The target is ribosomal protein S18 acetylase RimI from Marininema.

Target sequence: MPFETRRLQIDKVDTPDLVTLLPIYQSNPTYVNWTEGSLDEHGHLAILQRDWQIAASTSGQHLAAIREKKEDKVIGILEWYDENPTDHYPWLGLLIIHGDEQRKGLGREATEGFISYIKDTTTWRALRIGVLEENHLAQTFWQSLGFIPFEVVEKQFPAGLKRVIKMERQIIS

Starting minibinder: MKKEFESEEEAEYYEEFIKGLLEAYERGLLDEEIKKYIRAYLDYLIEEYGEFSEDLVYLRELLNAE

Computed backbone of the complex, before any changes:
Amino acid sequence: MPFETRRLQIDKVDTPDLVTLLPIYQSNPTYVNWTEGSLDEHGHLAILQRDWQIAASTSGQHLAAIREKKEDKVIGILEWYDENPTDHYPWLGLLIIHGDEQRKGLGREATEGFISYIKDTTTWRALRIGVLEENHLAQTFWQSLGFIPFEVVEKQFPAGLKRVIKMERQIIS
Amino acid sequence: MKKEFESEEEAEYYEEFIKGLLEAYERGLLDEEIKKYIRAYLDYLIEEYGEFSEDLVYLRELLNAE
Repeated sequence: MPFETRRLQIDKVDTPDLVTLLPIYQSNPTYVNWTEGSLDEHGHLAILQRDWQIAASTSGQHLAAIREKKEDKVIGILEWYDENPTDHYPWLGLLIIHGDEQRKGLGREATEGFISYIKDTTTWRALRIGVLEENHLAQTFWQSLGFIPFEVVEKQFPAGLKRVIKMERQIIS
Repeated sequence: MKKEFESEEEAEYYEEFIKGLLEAYERGLLDEEIKKYIRAYLDYLIEEYGEFSEDLVYLRELLNAE
């Protein structure tokens, strides 16, 4: 699971350090609002516990911290799963960079590092993601990384029914 | 009024998460803003599930004593 890039170290998070992921969500209120809706003060840790429990209890589900090497601090979250039960492909479920660290190429670096990692360690032929239709910035970001839209579906989130654009990138060309 | 966990295993995951929060507190890893969110979360858990964990009660007491 662990891999690194020039600026980043990606590793599984132990439970005492899970709370260090809280600021990552808090610095991305638009994303959280789109998916979780408006959260009460207790809700922030509740979604962190939920996401951690799913990863801890489900084989092939992974939750990792993105750590910046220079200052040795957590600046993002990466979540993926080996097989989505709906289509049996591997999916990158979540990539969030702390709001203050955005626009520094770190999301691109983490994604390219992840793709290199799975090329070296798996036989996966493609990787899939879902992007909310209303999230145009994310759509542009993923397209620039070689992901191509292939389907739009409706998916139920806590914030309501949302249209999700499914996108795919080939791992073996 | 109080919810029950769906299984003993689910309760153990909540307990492990709370134990992690307590350890982070004891290691001095928490700033005041994070402590505020932890307090709200512990209050929510007590209201929903009761005082199901000694670590839950203890951490709540530590945060209240500040």

All structures and outcomes here were computed, and none was measured in an experiment.

## Variant 1: Glu33Phe and Tyr41Phe

Per the model, binding after Glu33Phe and Tyr41Phe fell far below that of the starting design. In the binder's second helix, Glu33 had grazed target Gln26, and Tyr41 had rested against target Leu45 and Ala46. The variant could not be placed reliably on the target, so neither change could be singled out.

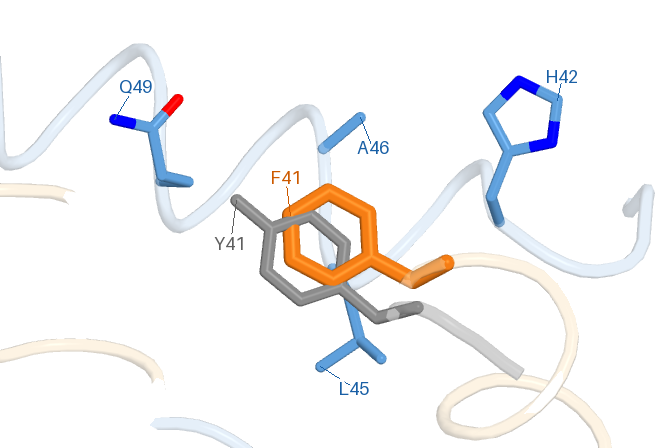
Tyr41Phe, with the old side chain in gray, the new one in orange, and target His42, Leu45, Ala46 and Gln49 in blue. Dashes in these pictures mark polar contacts in a single prediction; only those that persist from model to model count as bonds in the text.

## Variant 2: Tyr41Phe and Tyr44Leu

With Tyr41Phe and Tyr44Leu applied, binding was expected to weaken. Phe41 kept target Leu45 and Ala46 and added Gln49, while Leu44 still met target His42. Binder Tyr37 lost target His44. Removing the hydroxyl at 41 or the ring at 44 may have mattered, but the two were not separated.

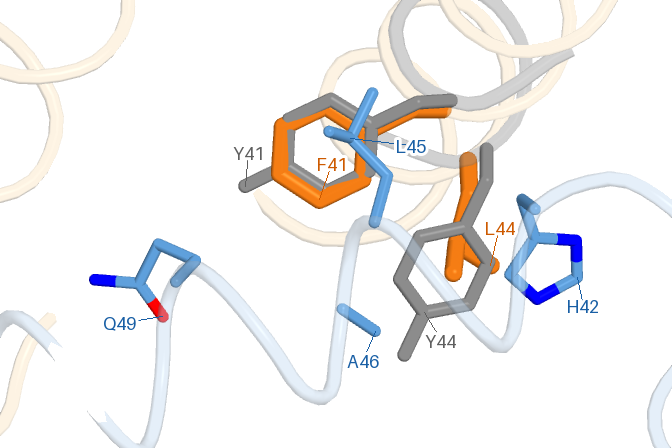
Tyr41Phe and Tyr44Leu beside target His42, Leu45, Ala46 and Gln49.

## Variant 3: Tyr13Arg

Predicted binding after Tyr13Arg was weaker. Tyr13, in the first helix, had covered target Trp52, Gln53, Ala56 and Ser57. Arginine kept the first three and hydrogen-bonded to the Ala56 backbone, but lost Ser57, and binder Tyr37 again lost target His44. A broad ring probably suited this patch better than a flexible, charged chain.

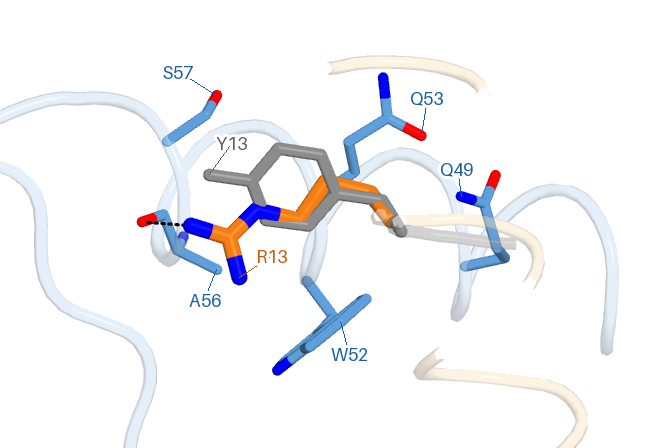
Tyr13Arg beside target Trp52, Gln53, Ala56 and Ser57.

## Variant 4: Phe17Tyr, Leu21Gln and Glu33Leu

Incorporating Phe17Tyr, Leu21Gln and Glu33Leu sharply reduced predicted affinity, leaving no dependable model of the complex. Phe17 had sat among target Leu18, Leu48, Gln49 and Trp52, with binder Leu21 against target Val19. Bringing polar groups onto this largely greasy surface was a plausible cause, though Glu33Leu could also have contributed.

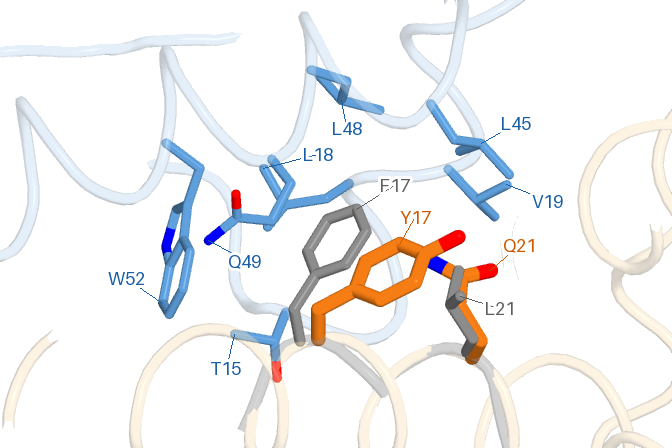
Phe17Tyr and Leu21Gln, overlaid on the earlier design's pose, near target Leu18, Val19, Leu48 and Trp52.

## Variant 5: Ile38Val

The computed outcome of Ile38Val was an improvement, making this the current lead. Both side chains met target Leu45 from the second helix, so the contacts did not explain the gain. Binder Tyr37 lost target His44 here too, suggesting that this loss alone had not caused the earlier setbacks.

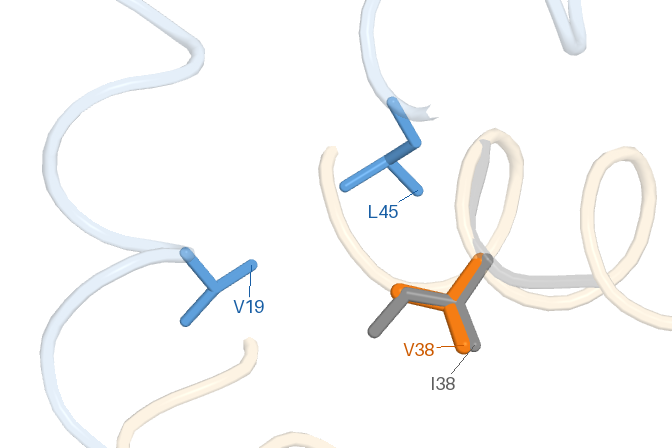
Ile38Val beside target Val19 and Leu45.

## Variant 6: Glu15Ser and Tyr37Ala

With Glu15Ser and Tyr37Ala added, the binder was predicted to hold more tightly, and both were carried forward. Position 15 made no lasting target contact either way. Tyr37 had pressed against target Leu22, Gln26 and Glu41, which alanine only skimmed, while binder Ile34 gained target Pro23. Removing the ring may have let the helix settle, although Ser15 could share the credit.

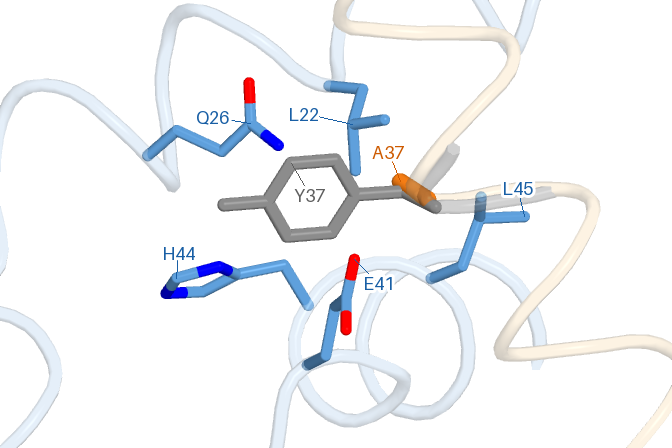
Tyr37Ala beside target Leu22, Gln26, Glu41, His44 and Leu45.

## Variant 7: Leu30Ile

Modelled binding after Leu30Ile stayed about level with the current lead, which kept leucine. This loop residue's contact with target Val19 became marginal, while binder Ala24 picked up target Pro16. The two shifts may have offset each other.

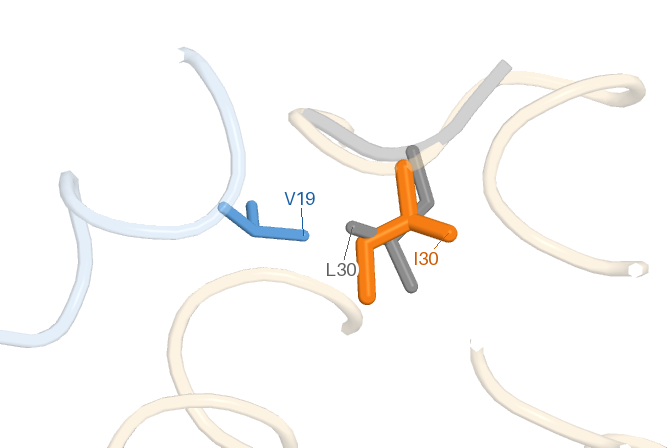
Leu30Ile beside target Val19.

## Variant 8: Tyr13Arg

When Tyr13Arg was applied to the current lead, predicted binding weakened. Arginine again lost target Ser57 and hydrogen-bonded to the Ala56 backbone. Binder Glu16 gained target Thr15, but binder Ile34 lost target Pro23. The same result in a second background strengthened the case for a ring at 13.

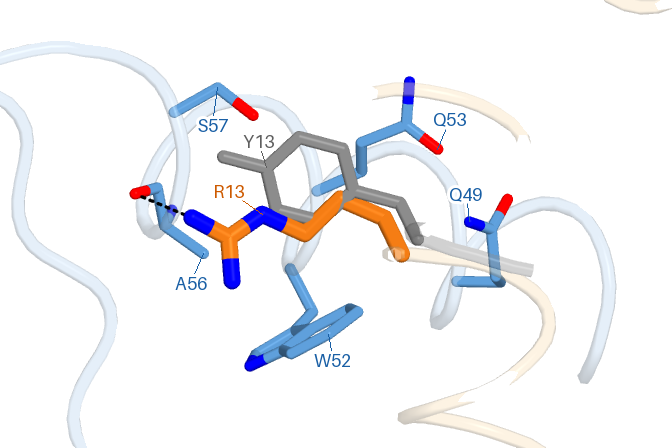
Tyr13Arg with target Gln49, Trp52, Gln53, Ala56 and Ser57.

## Variant 9: Leu29Phe

Computed binding after Leu29Phe was about the same, and the change was not kept. Both side chains merely brushed target Pro16 and Asp17 from the loop, so the larger ring apparently found little extra surface to cover.

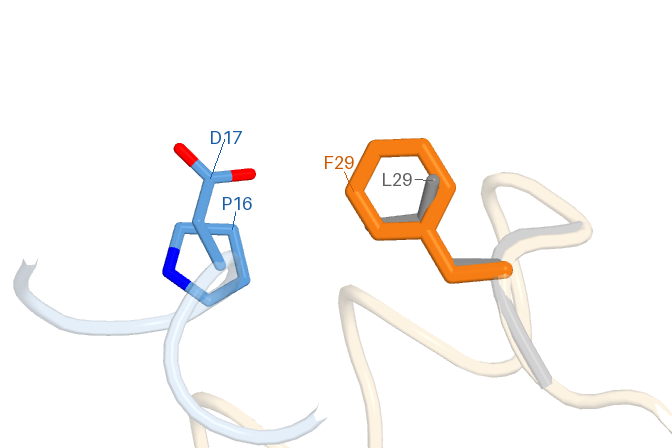
Leu29Phe beside target Pro16 and Asp17.

## Variant 10: Ile34Tyr, Ala40Ile and Tyr44Thr

Introducing Ile34Tyr, Ala40Ile and Tyr44Thr was predicted to cut affinity severely, and no convincing arrangement emerged. Ile34 had met target Leu22 and Pro23, Ala40 target Glu41 and His42, and Tyr44 target His42. Crowding at 34 or 40, or losing the ring at 44, could each have unsettled the second helix's fit.

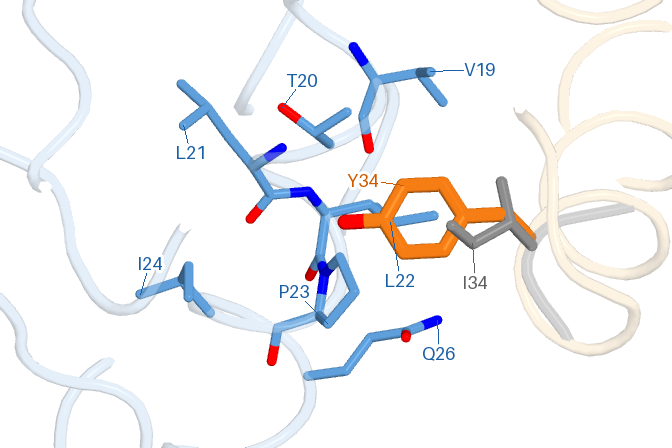
Ile34Tyr, overlaid on the earlier design's pose, near target Val19, Leu22, Pro23 and Gln26.

## Variant 11: Leu21Lys

The predicted result of Leu21Lys was a large loss of binding. Leucine had lain against target Val19, and with lysine the binder's placement became uncertain. Burying a charge against a hydrocarbon side chain is costly, the likely explanation here. This single change also made Leu21Gln a stronger suspect in variant 4.

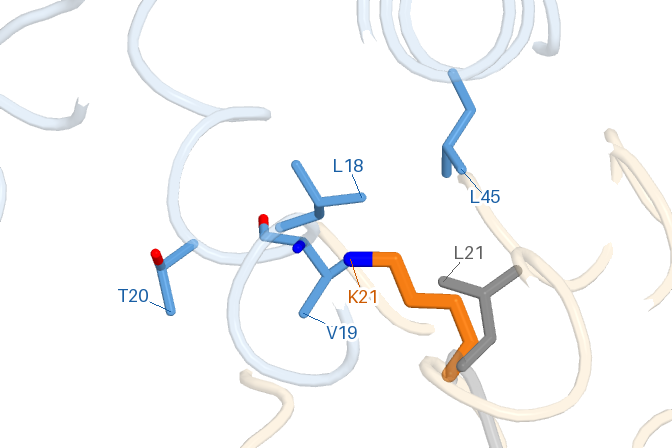
Leu21Lys, overlaid on the earlier design's pose, near target Leu18, Val19, Thr20 and Leu45.

## Variant 12: Tyr14Phe, Val38Leu and Leu56Ala

Carrying Tyr14Phe, Val38Leu and Leu56Ala, the binder was expected to hold far more loosely. Tyr14 had touched and hydrogen-bonded to target Gln49, Val38 had met target Leu45, and third-helix Leu56 had made no consistent target contact. Leucine may have fitted poorly at 38, or Ala56 may have weakened the fold, but there was no trustworthy complex to check.

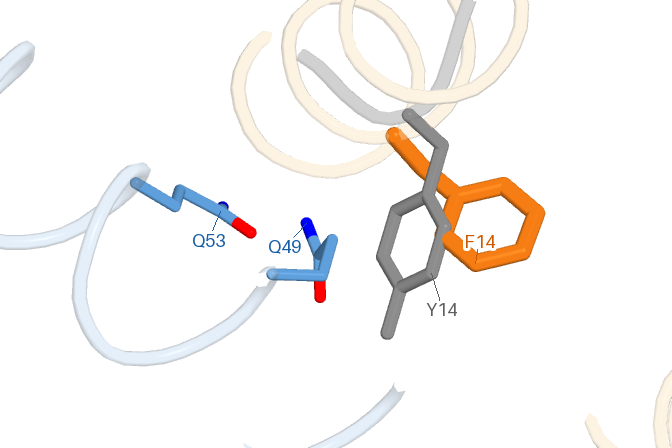
Tyr14Phe beside target Gln49 and Gln53.

## Variant 13: Glu10Gln

Per the model, binding after Glu10Gln moved neither clearly up nor down, so Glu10 stayed. Either residue only grazed target Gln53, suggesting that the charge mattered little at this edge of the interface.

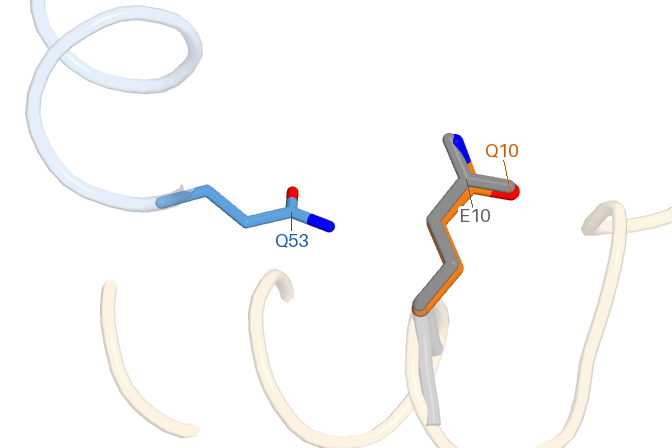
Glu10Gln beside target Gln53.

## Variant 14: Gly20Ile and Tyr41Asp

With Gly20Ile and Tyr41Asp applied, predicted binding weakened greatly, and the binder found no well-defined position. Gly20 had lightly touched target Thr15 and Pro16, perhaps leaving little room for isoleucine. Tyr41 had covered target His42, Leu45 and Ala46, a mostly nonpolar patch unlikely to welcome a short, charged aspartate. Either change could have been responsible.

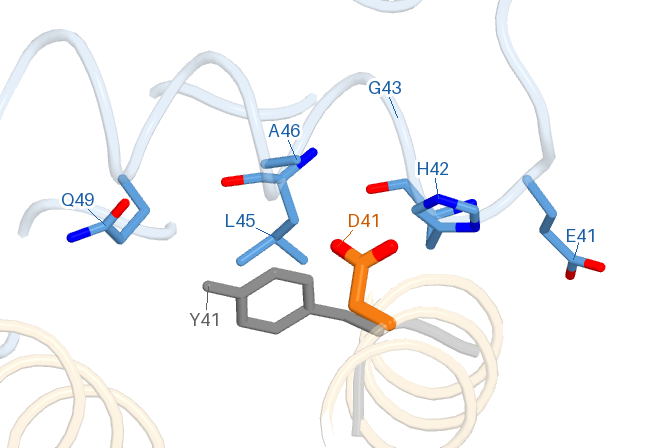
Tyr41Asp, overlaid on the earlier design's pose, near target Glu41, His42, Leu45 and Ala46.

## Variant 15: Ala37Glu

Predicted binding after Ala37Glu was essentially unchanged, and alanine stayed. Where alanine had made only glancing contacts, glutamate lay against target Leu22, Glu41, His42, His44 and Leu45. It also hydrogen-bonded to target Gln26 and His44 and to the backbone of His44 and Leu45. The cost of stripping water from the carboxylate may have cancelled those gains.

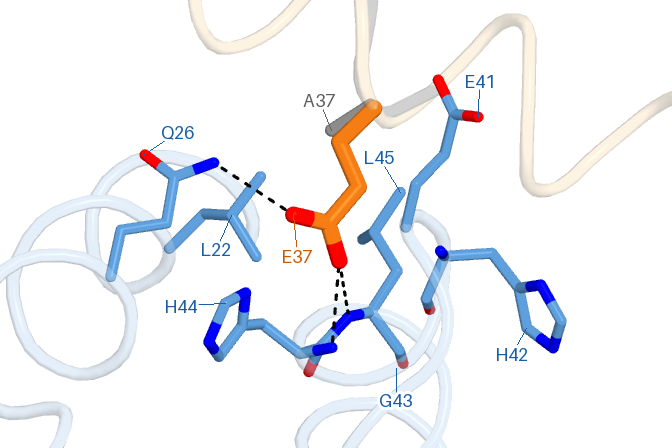
Ala37Glu among target Leu22, Gln26, Glu41, His42, His44 and Leu45.

## Variant 16: Glu12Arg, Tyr14Phe and Leu29Met

Incorporating Glu12Arg, Tyr14Phe and Leu29Met boosted predicted affinity, and all three were kept. Position 12 had no persistent target contact before or after. Phe14 stayed against target Gln49 without the hydrogen bond, Met29 made firmer contact with target Asp17, and binder Ile34 lost target Pro23. No single change could be credited, but Tyr14Phe now looked an unlikely sole cause of the drop in variant 12.

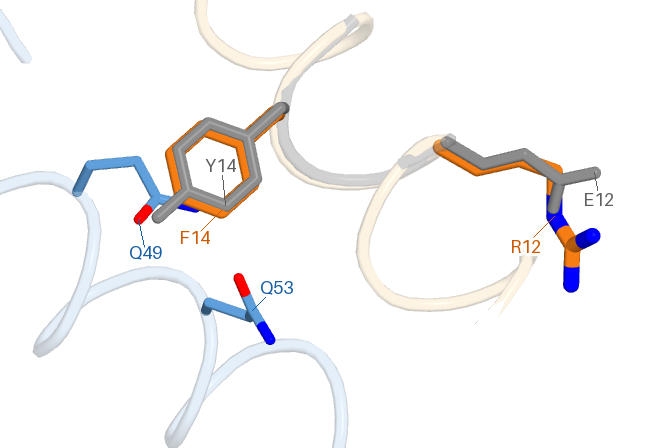
Tyr14Phe and Glu12Arg, shown with target Gln49 and Gln53.

## What the predictions favored

The best design overall was variant 16, carrying Glu12Arg, Tyr14Phe, Glu15Ser, Leu29Met, Tyr37Ala and Ile38Val. Its predicted binding was far better than the start's, with a confidently modelled interface.

Final sequence: MKKEFESEEEARYFSEFIKGLLEAYERGMLDEEIKKAVRAYLDYLIEEYGEFSEDLVYLRELLNAE

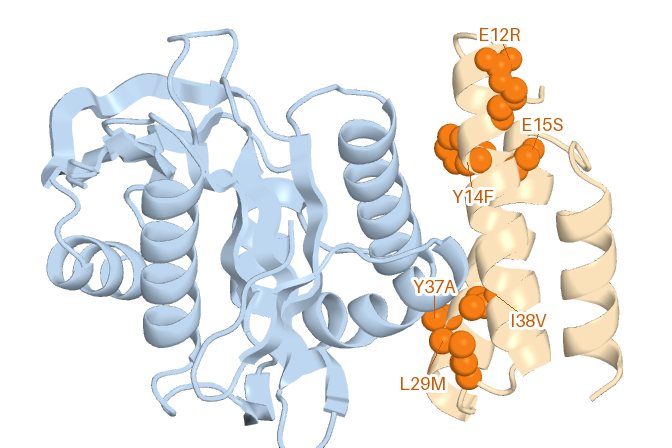
The final complex, with the target in pale blue, the binder in pale orange and side chains that differ from the start as orange spheres.

The predictions favored a largely hydrophobic face built from two binder helices. On the first, that meant aromatic rings at 13, 14 and 17 along the target's Leu48 to Ser57 stretch, and leucine at 21 against target Val19. On the second, valine was preferred to isoleucine at 38, against target Leu45. The best design also retained Ile34 on target Leu22, small Ala40 and aromatic Tyr41 and Tyr44 around target His42, and an untested salt bridge from Lys36 to target Glu41.

Binder positions 10, 29 and 30 tolerated similar side chains, and 37 did about as well with alanine as with glutamate, despite glutamate's hydrogen bonds. The clearest things to avoid were lysine at 21 and arginine at 13. Added bulk at 20, 34, 38 or 40, added polarity at 17, and replacing the tyrosines at 41 or 44 were also disfavored, though these were tried only in combination with other changes.